The binder covers a mostly helical face of the J domain of the chaperone protein DnaJ from Chlorobium chlorochromatii. Lysines, an arginine and a few acidic side chains share this surface with aromatic rings and small nonpolar residues.

Target sequence: DYYETLGVTRSSNKDDIKKAYRKLAVQYHPDKNPGNKEAEEHFKEVNEAYEVLSNDDKRRRYDQFG

The starting design, a 94-residue minibinder: SPLEGLTPEERARLRRLAEDLAEMVPVLQKSPEAKEVLRAAKSDFSPSIFKMLQSLADSKEEPEPEELLALVALMSKKEQKAFLKLYRKVLRFA

A model of the two together, with the target as the first chain:
């Protein structure tokens, strides 16, 4: 669940999503987590979630089809 | 802390970069020309750093100072130099 990945809700606005992304992108950044495969995977998941939820058309399709 | 393990000189440099970013963000938020300057600089930054800069530029809210400090602290020395060039270009639209 992309919303759960970013720690936001389905009612969250674009600014909430952007802020959540930036916080998590810093927290799990490879430079802060060298050699940590769990953090690397989470970082990829955070970026994937943001790519979908930050785009209005992609978000609408995700909310419809999941 | 984004400043953990850094010398006083490194901390001061990062704080100055964060102040530059704080000045740059409102210009990016309000100026389509400034946003285009940012987009043209995409290849100067890692994908994650660029996405964070673009996220700030596309936001309606003012970022917290600690958030800006954390972002600049992730930049490599090469990226810090690229950031200063970007800053000077963006401030032309202030």
């Amino acid at each position: 669940d992309y919303y759960e990945t970013l720690g936001v809700t389905r009612s969250s606005n674009k600014d909430d999503i952007k802020k959540a992304y930036r916080k998590l992108a810093v927290q799990y950044h490879p430079d802060k987590n060298p050699g940590n495969k769990e953090a690397e995977e989470h970082f990829k998941e955070v970026n994937e979630a943001y790519e979908v939820l930050s785009n209005d058309d992609k978000r609408r399709r995700y909310d419809q089809f999941g | 802390s984004p400043l953990e393990g850094l010398t006083p000189e490194e901390r001061a440099r990062l704080r100055r970069l964060a102040e530059d970013l704080a000045e740059m963000v409102p210009v990016l938020q309000k100026s389509p020309e400034a946003k285009e300057v940012l987009r043209a600089a995409k290849s100067d930054f890692s994908p994650s750093i660029f996405k964070m800069l673009q996220s700030l530029a596309d936001s309606k809210e003012e970022p917290e100072p600690e958030e800006l400090l954390a972002l600049v602290a992730l930049m490599s020395k090469k990226e810090q130099k690229a950031f200063l060039k970007l800053y000077r270009k963006v401030l032309r639209f202030a």

The complexes described here are modeled, and every binding outcome is a prediction drawn from them, not a measurement. The binder meets the target through helix 3, helix 4 and the loop between them. Each variant edits the best binder so far, called the template.

## Variant 1: position 74

The edit is L to V at position 74, in helix 4, and predicted binding is much stronger. Valine rests against target V26, H29 and K32, just as leucine does. Elsewhere, binder M52 gains contact with target Y21 and V26, while binder S48 loses its hydrogen bond to target H29. The shorter side chain may let the surfaces settle together better. This variant becomes the template.

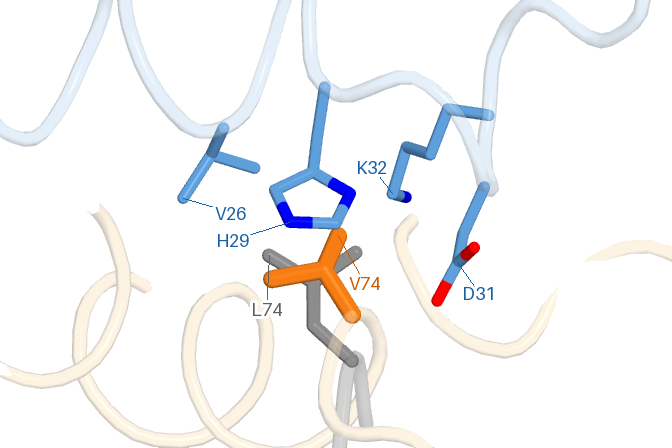
L to V at position 74, with the old side chain in gray, the new one in orange, and target V26, H29, D31 and K32 in blue. Each close-up shows one of several predicted models, with close polar atoms joined by dashes; the text goes by what most predictions agree on, which may be fewer bonds.

## Variant 2: position 55

With S to D at position 55, in helix 3, predicted binding is much weaker. The serine lies against target K18 and R22 and hydrogen-bonds to the arginine. Aspartate looks like a match for those positive charges, yet the variant has no reliable placement on the target. Size and geometry may matter more here than charge.

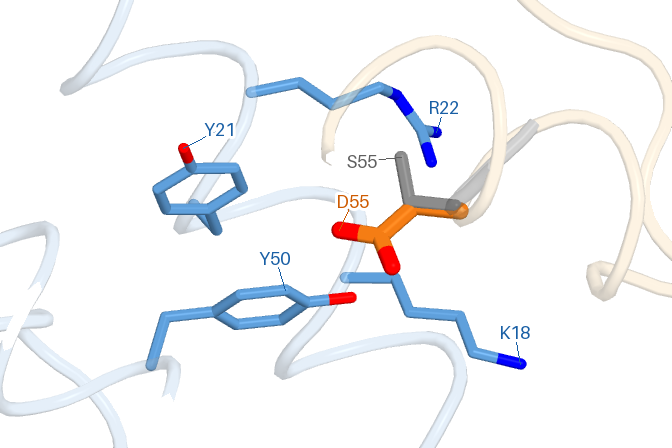
S to D at position 55, overlaid on the template's pose beside target K18, Y21, R22 and Y50.

## Variant 3: positions 2 and 74

P to V at position 2, in a loop, comes with V to T at position 74. Predicted binding is sharply reduced, and the docking is uncertain. Binder P2 only grazes target K32. Threonine keeps valine's shape but would bring a hydroxyl toward nonpolar target V26, a plausible cost, although either edit could be responsible.

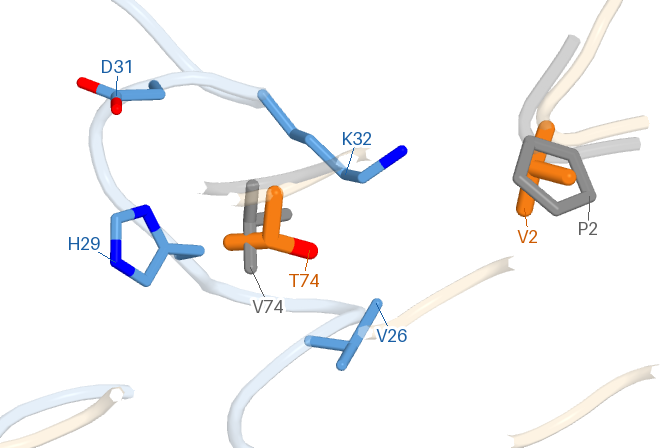
P to V at position 2 and V to T at position 74, with target V26, H29, D31 and K32.

## Variant 4: positions 74 and 75

V to F at position 74 and M to R at position 75 together make predicted binding far weaker. No convincing complex forms in the model. Phenylalanine may be too bulky for valine's place beside target V26, H29 and K32. Binder M75, in a loop, has no consistent partner, but its replacement adds a charge that could also matter.

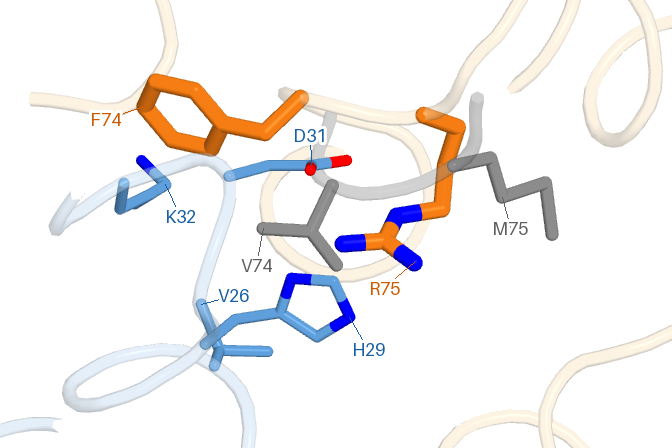
V to F at position 74 and M to R at position 75, set on the template's pose near target V26, H29, D31 and K32.

## Variant 5: positions 56 and 58

Helix 3 takes L to A at position 56 and D to E at position 58. Predicted binding is greatly reduced, with no dependable binding mode. Alanine would give up much of leucine's contact with target R22. Binder D58 hydrogen-bonds to target K18 through backbone, so the effect of that edit is harder to read.

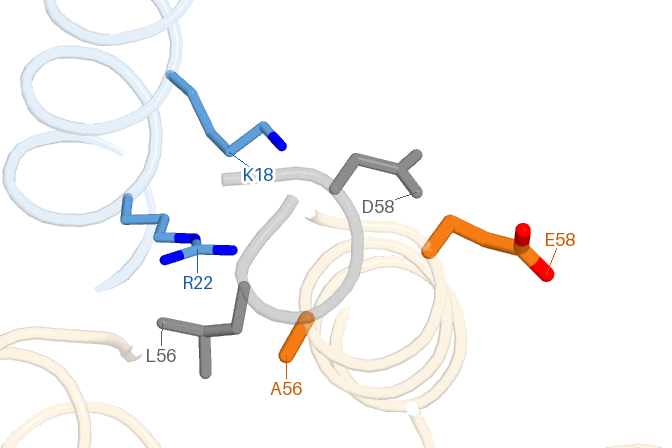
L to A at position 56 and D to E at position 58, with target K18 and R22.

## Variant 6: position 56

On its own, L to D at position 56 leaves predicted binding much weaker. Leucine leans on target R22, whereas the aspartate variant cannot be placed with confidence. Arginine has a hydrocarbon stem as well as a charged tip, and this position probably needs to offer it nonpolar surface.

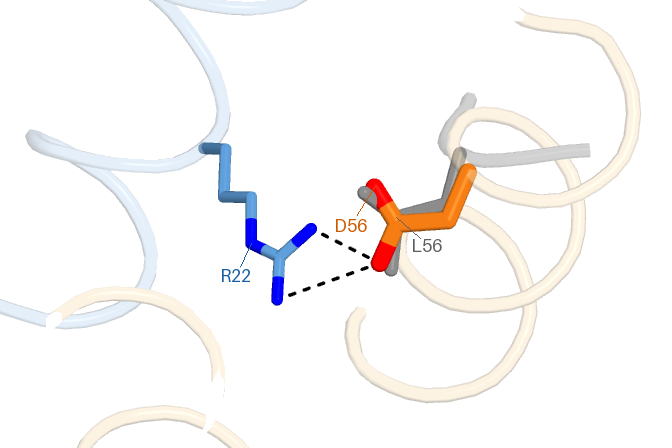
L to D at position 56, beside target R22.

## Variant 7: position 61

After E to H at position 61, in the connecting loop, predicted binding is far weaker. The glutamate sits near the like charges of target D15 and D16, but also forms a salt bridge with target K19. Histidine leaves the pose unresolved, suggesting that the bridge outweighs any relief from repulsion.

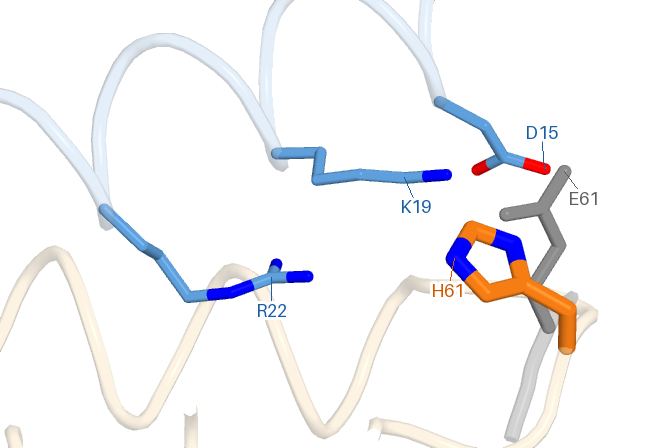
E to H at position 61, overlaid on the template's pose with target D15, K19 and R22.

## Variant 8: positions 49 and 55

This variant pairs I to L at position 49 with S to N at position 55, both in helix 3. Predicted binding is sharply reduced, and no clear pose emerges. Binder I49 only brushes target H29. Asparagine can hydrogen-bond, but may be too large for serine's spot beside target K18 and R22. The two effects cannot be separated.

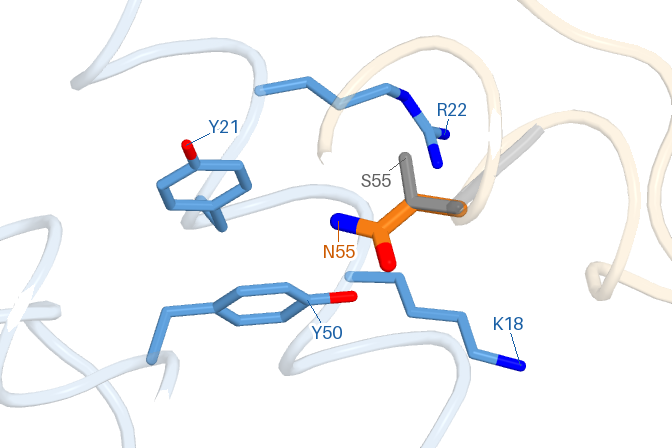
S to N at position 55, set on the template's pose near target K18, Y21, R22 and Y50.

## Variant 9: position 55

S to E at position 55 gives much weaker predicted binding. Glutamate reaches farther than aspartate, but again no reliable arrangement replaces the serine's hydrogen bond to target R22. The site seems to have little tolerance for a larger side chain.

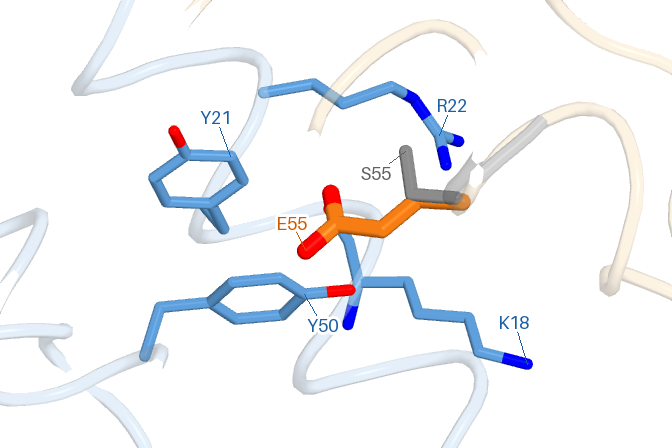
S to E at position 55, superimposed on the template's pose with target K18, Y21, R22 and Y50.

## Variant 10: positions 67 and 75

The edits are E to D at position 67, in helix 4, and M to F at position 75. Predicted binding is greatly reduced, and the binder's placement is doubtful. Binder E67 lies along target R22 and makes a salt bridge with it. Aspartate keeps the charge but may lack the reach, though the new phenylalanine could contribute too.

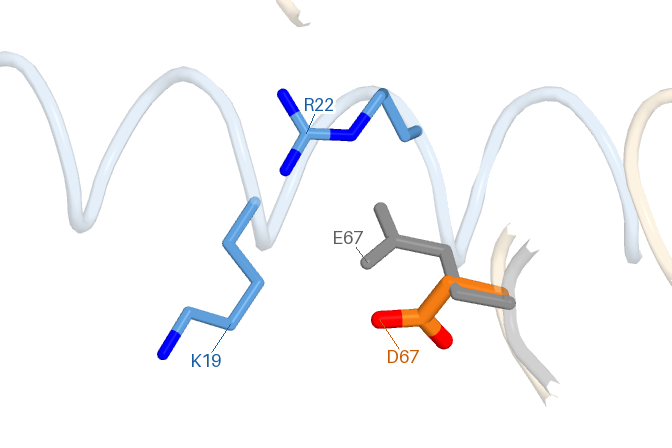
E to D at position 67, overlaid on the template's pose beside target K19 and R22.

## Variant 11: position 76

With S to Y at position 76, in the loop after helix 4, predicted binding is weaker. Neither side chain holds a lasting contact with the target, and binder K78 even gains a salt bridge to target D31. The contacts do not explain this result.

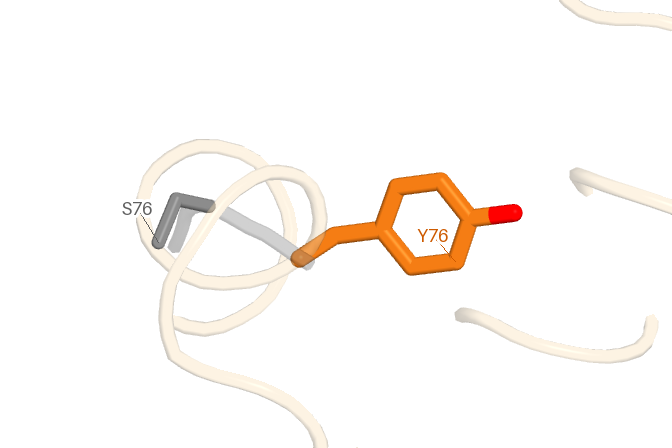
S to Y at position 76, with the template laid onto the new pose and no target residue near enough to draw.

## Variant 12: positions 55 and 60

S to T at position 55 joins K to D at position 60, and predicted binding is far weaker. The model offers no trustworthy pose. Threonine keeps a hydroxyl, but its added methyl may crowd target K18 or R22. Binder K60, in the loop, skims target D15, which could repel an aspartate.

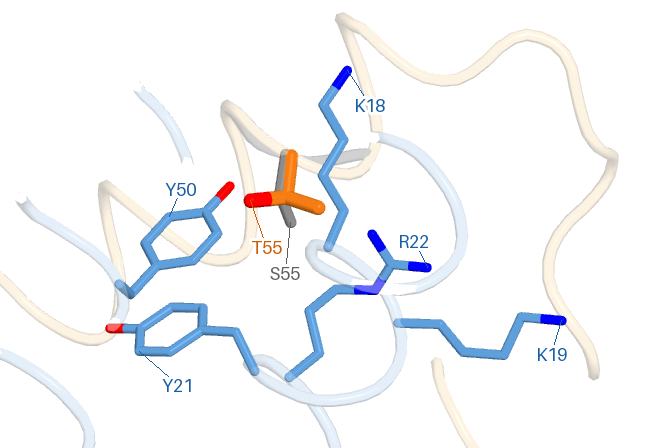
S to T at position 55, set on the template's pose among target K18, K19, Y21, R22 and Y50.

## Variant 13: positions 56 and 70

Combining L to D at position 56 with A to S at position 70 sharply reduces predicted binding. The docking is again uncertain. Binder A70, in helix 4, makes only glancing contact with target V26. Replacing the leucine against target R22 is enough for a large loss in variant 6, and the serine does not rescue it.

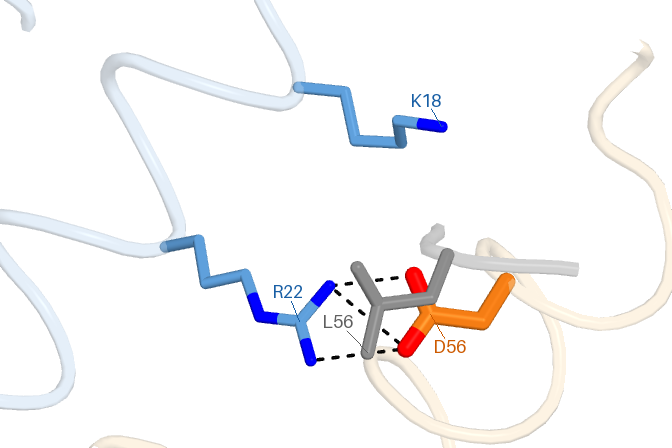
L to D at position 56, with target K18 and R22.

## Variant 14: position 51

After K to M at position 51, in helix 3, predicted binding is improved. Lysine touches target Y21 and Y50 and forms a salt bridge with target E51. Methionine keeps just the Y21 contact in this model, so the gain has no obvious source, though a nonpolar chain may suit that aromatic ring better. The edit enters the template.

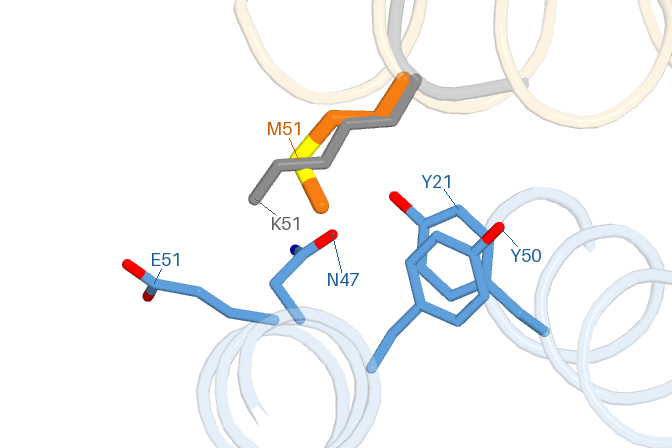
K to M at position 51, beside target Y21, N47, Y50 and E51.

## Variant 15: positions 67 and 74

Helix 4 takes E to L at position 67 and V to R at position 74. Predicted binding is much weaker, with no well-defined complex. Leucine cannot keep the salt bridge to target R22, and arginine would bring bulk and positive charge toward target V26 and K32. Either could account for the loss.

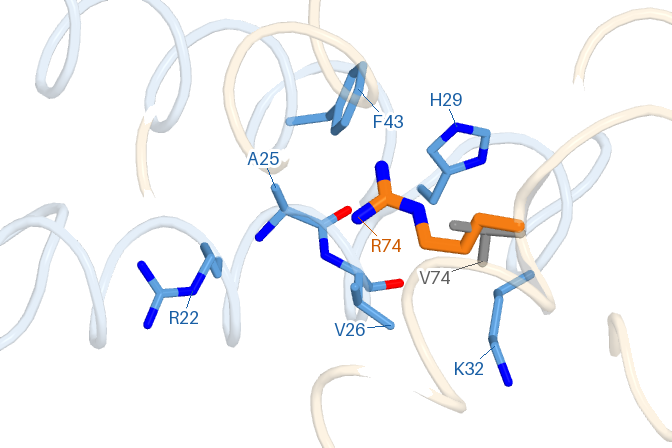
V to R at position 74, overlaid on the template's pose with target R22, A25, V26, H29, K32 and F43.

## Variant 16: positions 47 and 71

P to R at position 47, in helix 3, comes with L to I at position 71, in helix 4. Predicted binding is stronger. Where proline has no regular partner, arginine forms a salt bridge with target E51. Isoleucine keeps leucine's faint contact with target V26 and also grazes target R22, while binder A70 now sits against target V26. The bridge is an appealing explanation, but neither edit is tested alone. Both carry forward.

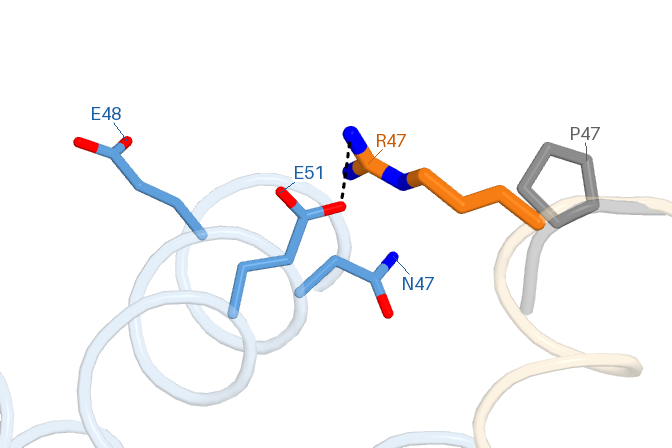
P to R at position 47, near target N47, E48 and E51.

## Variant 17: positions 47 and 70

With R to N at position 47 and A to M at position 70, predicted binding is reduced. The salt bridge to target E51 becomes a hydrogen bond, and methionine meets target V26 as alanine does. Losing the charge pair may be the cost, though the added bulk cannot be ruled out.

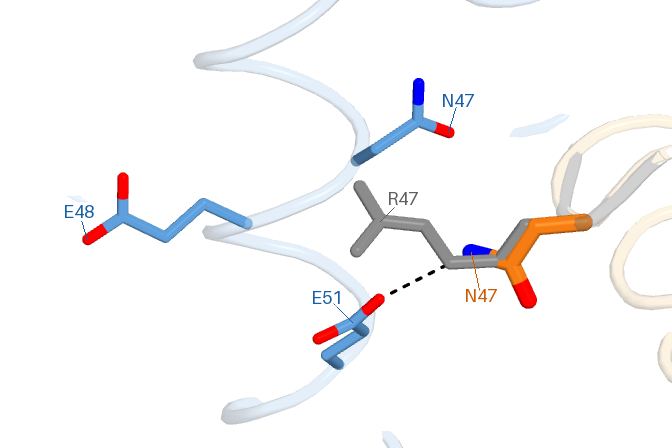
R to N at position 47, near target N47, E48 and E51.

## What the target wants

The best design is variant 16, which carries L to V at position 74, K to M at position 51, P to R at position 47 and L to I at position 71. Its interface is modeled with confidence, and its predicted binding is much stronger than the starting design's.

Its sequence: SPLEGLTPEERARLRRLAEDLAEMVPVLQKSPEAKEVLRAAKSDFSRSIFMMLQSLADSKEEPEPEELLAIVAVMSKKEQKAFLKLYRKVLRFA

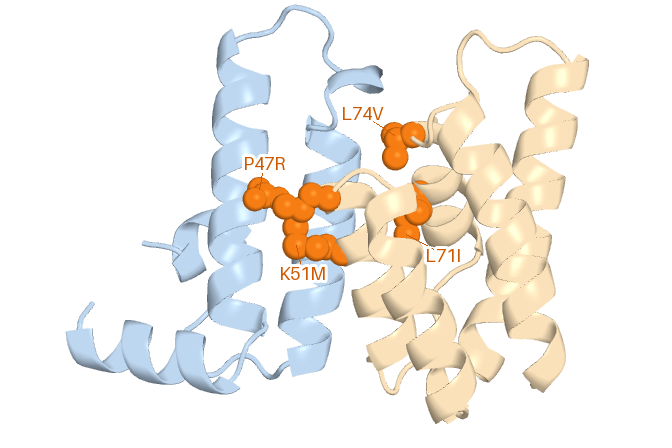
The whole final complex, with the target in pale blue, the binder in pale orange and side chains that differ from the start as orange spheres.

The predictions favor a close fit around target R22, supplied by a small hydrogen-bonding serine at binder position 55, a nonpolar leucine at 56 and a glutamate at 67. They also favor nonpolar cover nearby. In the final model, binder M51 lies against target Y21, N47, Y50 and E51, binder M52 spans target Y21, R22, A25 and V26, and the compact binder V74 meets target V26, H29 and K32. Two further charge pairs complete the interface: binder R47 with target E51, and binder E61 with target K19.

The predictions argue against acids at binder position 55, aspartate at 56 and histidine at 61. Paired edits also caution, less directly, against other larger residues at 55, a shorter or uncharged residue at 67, and a bulky or polar one at 74. On this surface, an opposite charge appears to help only where the side chain also fits.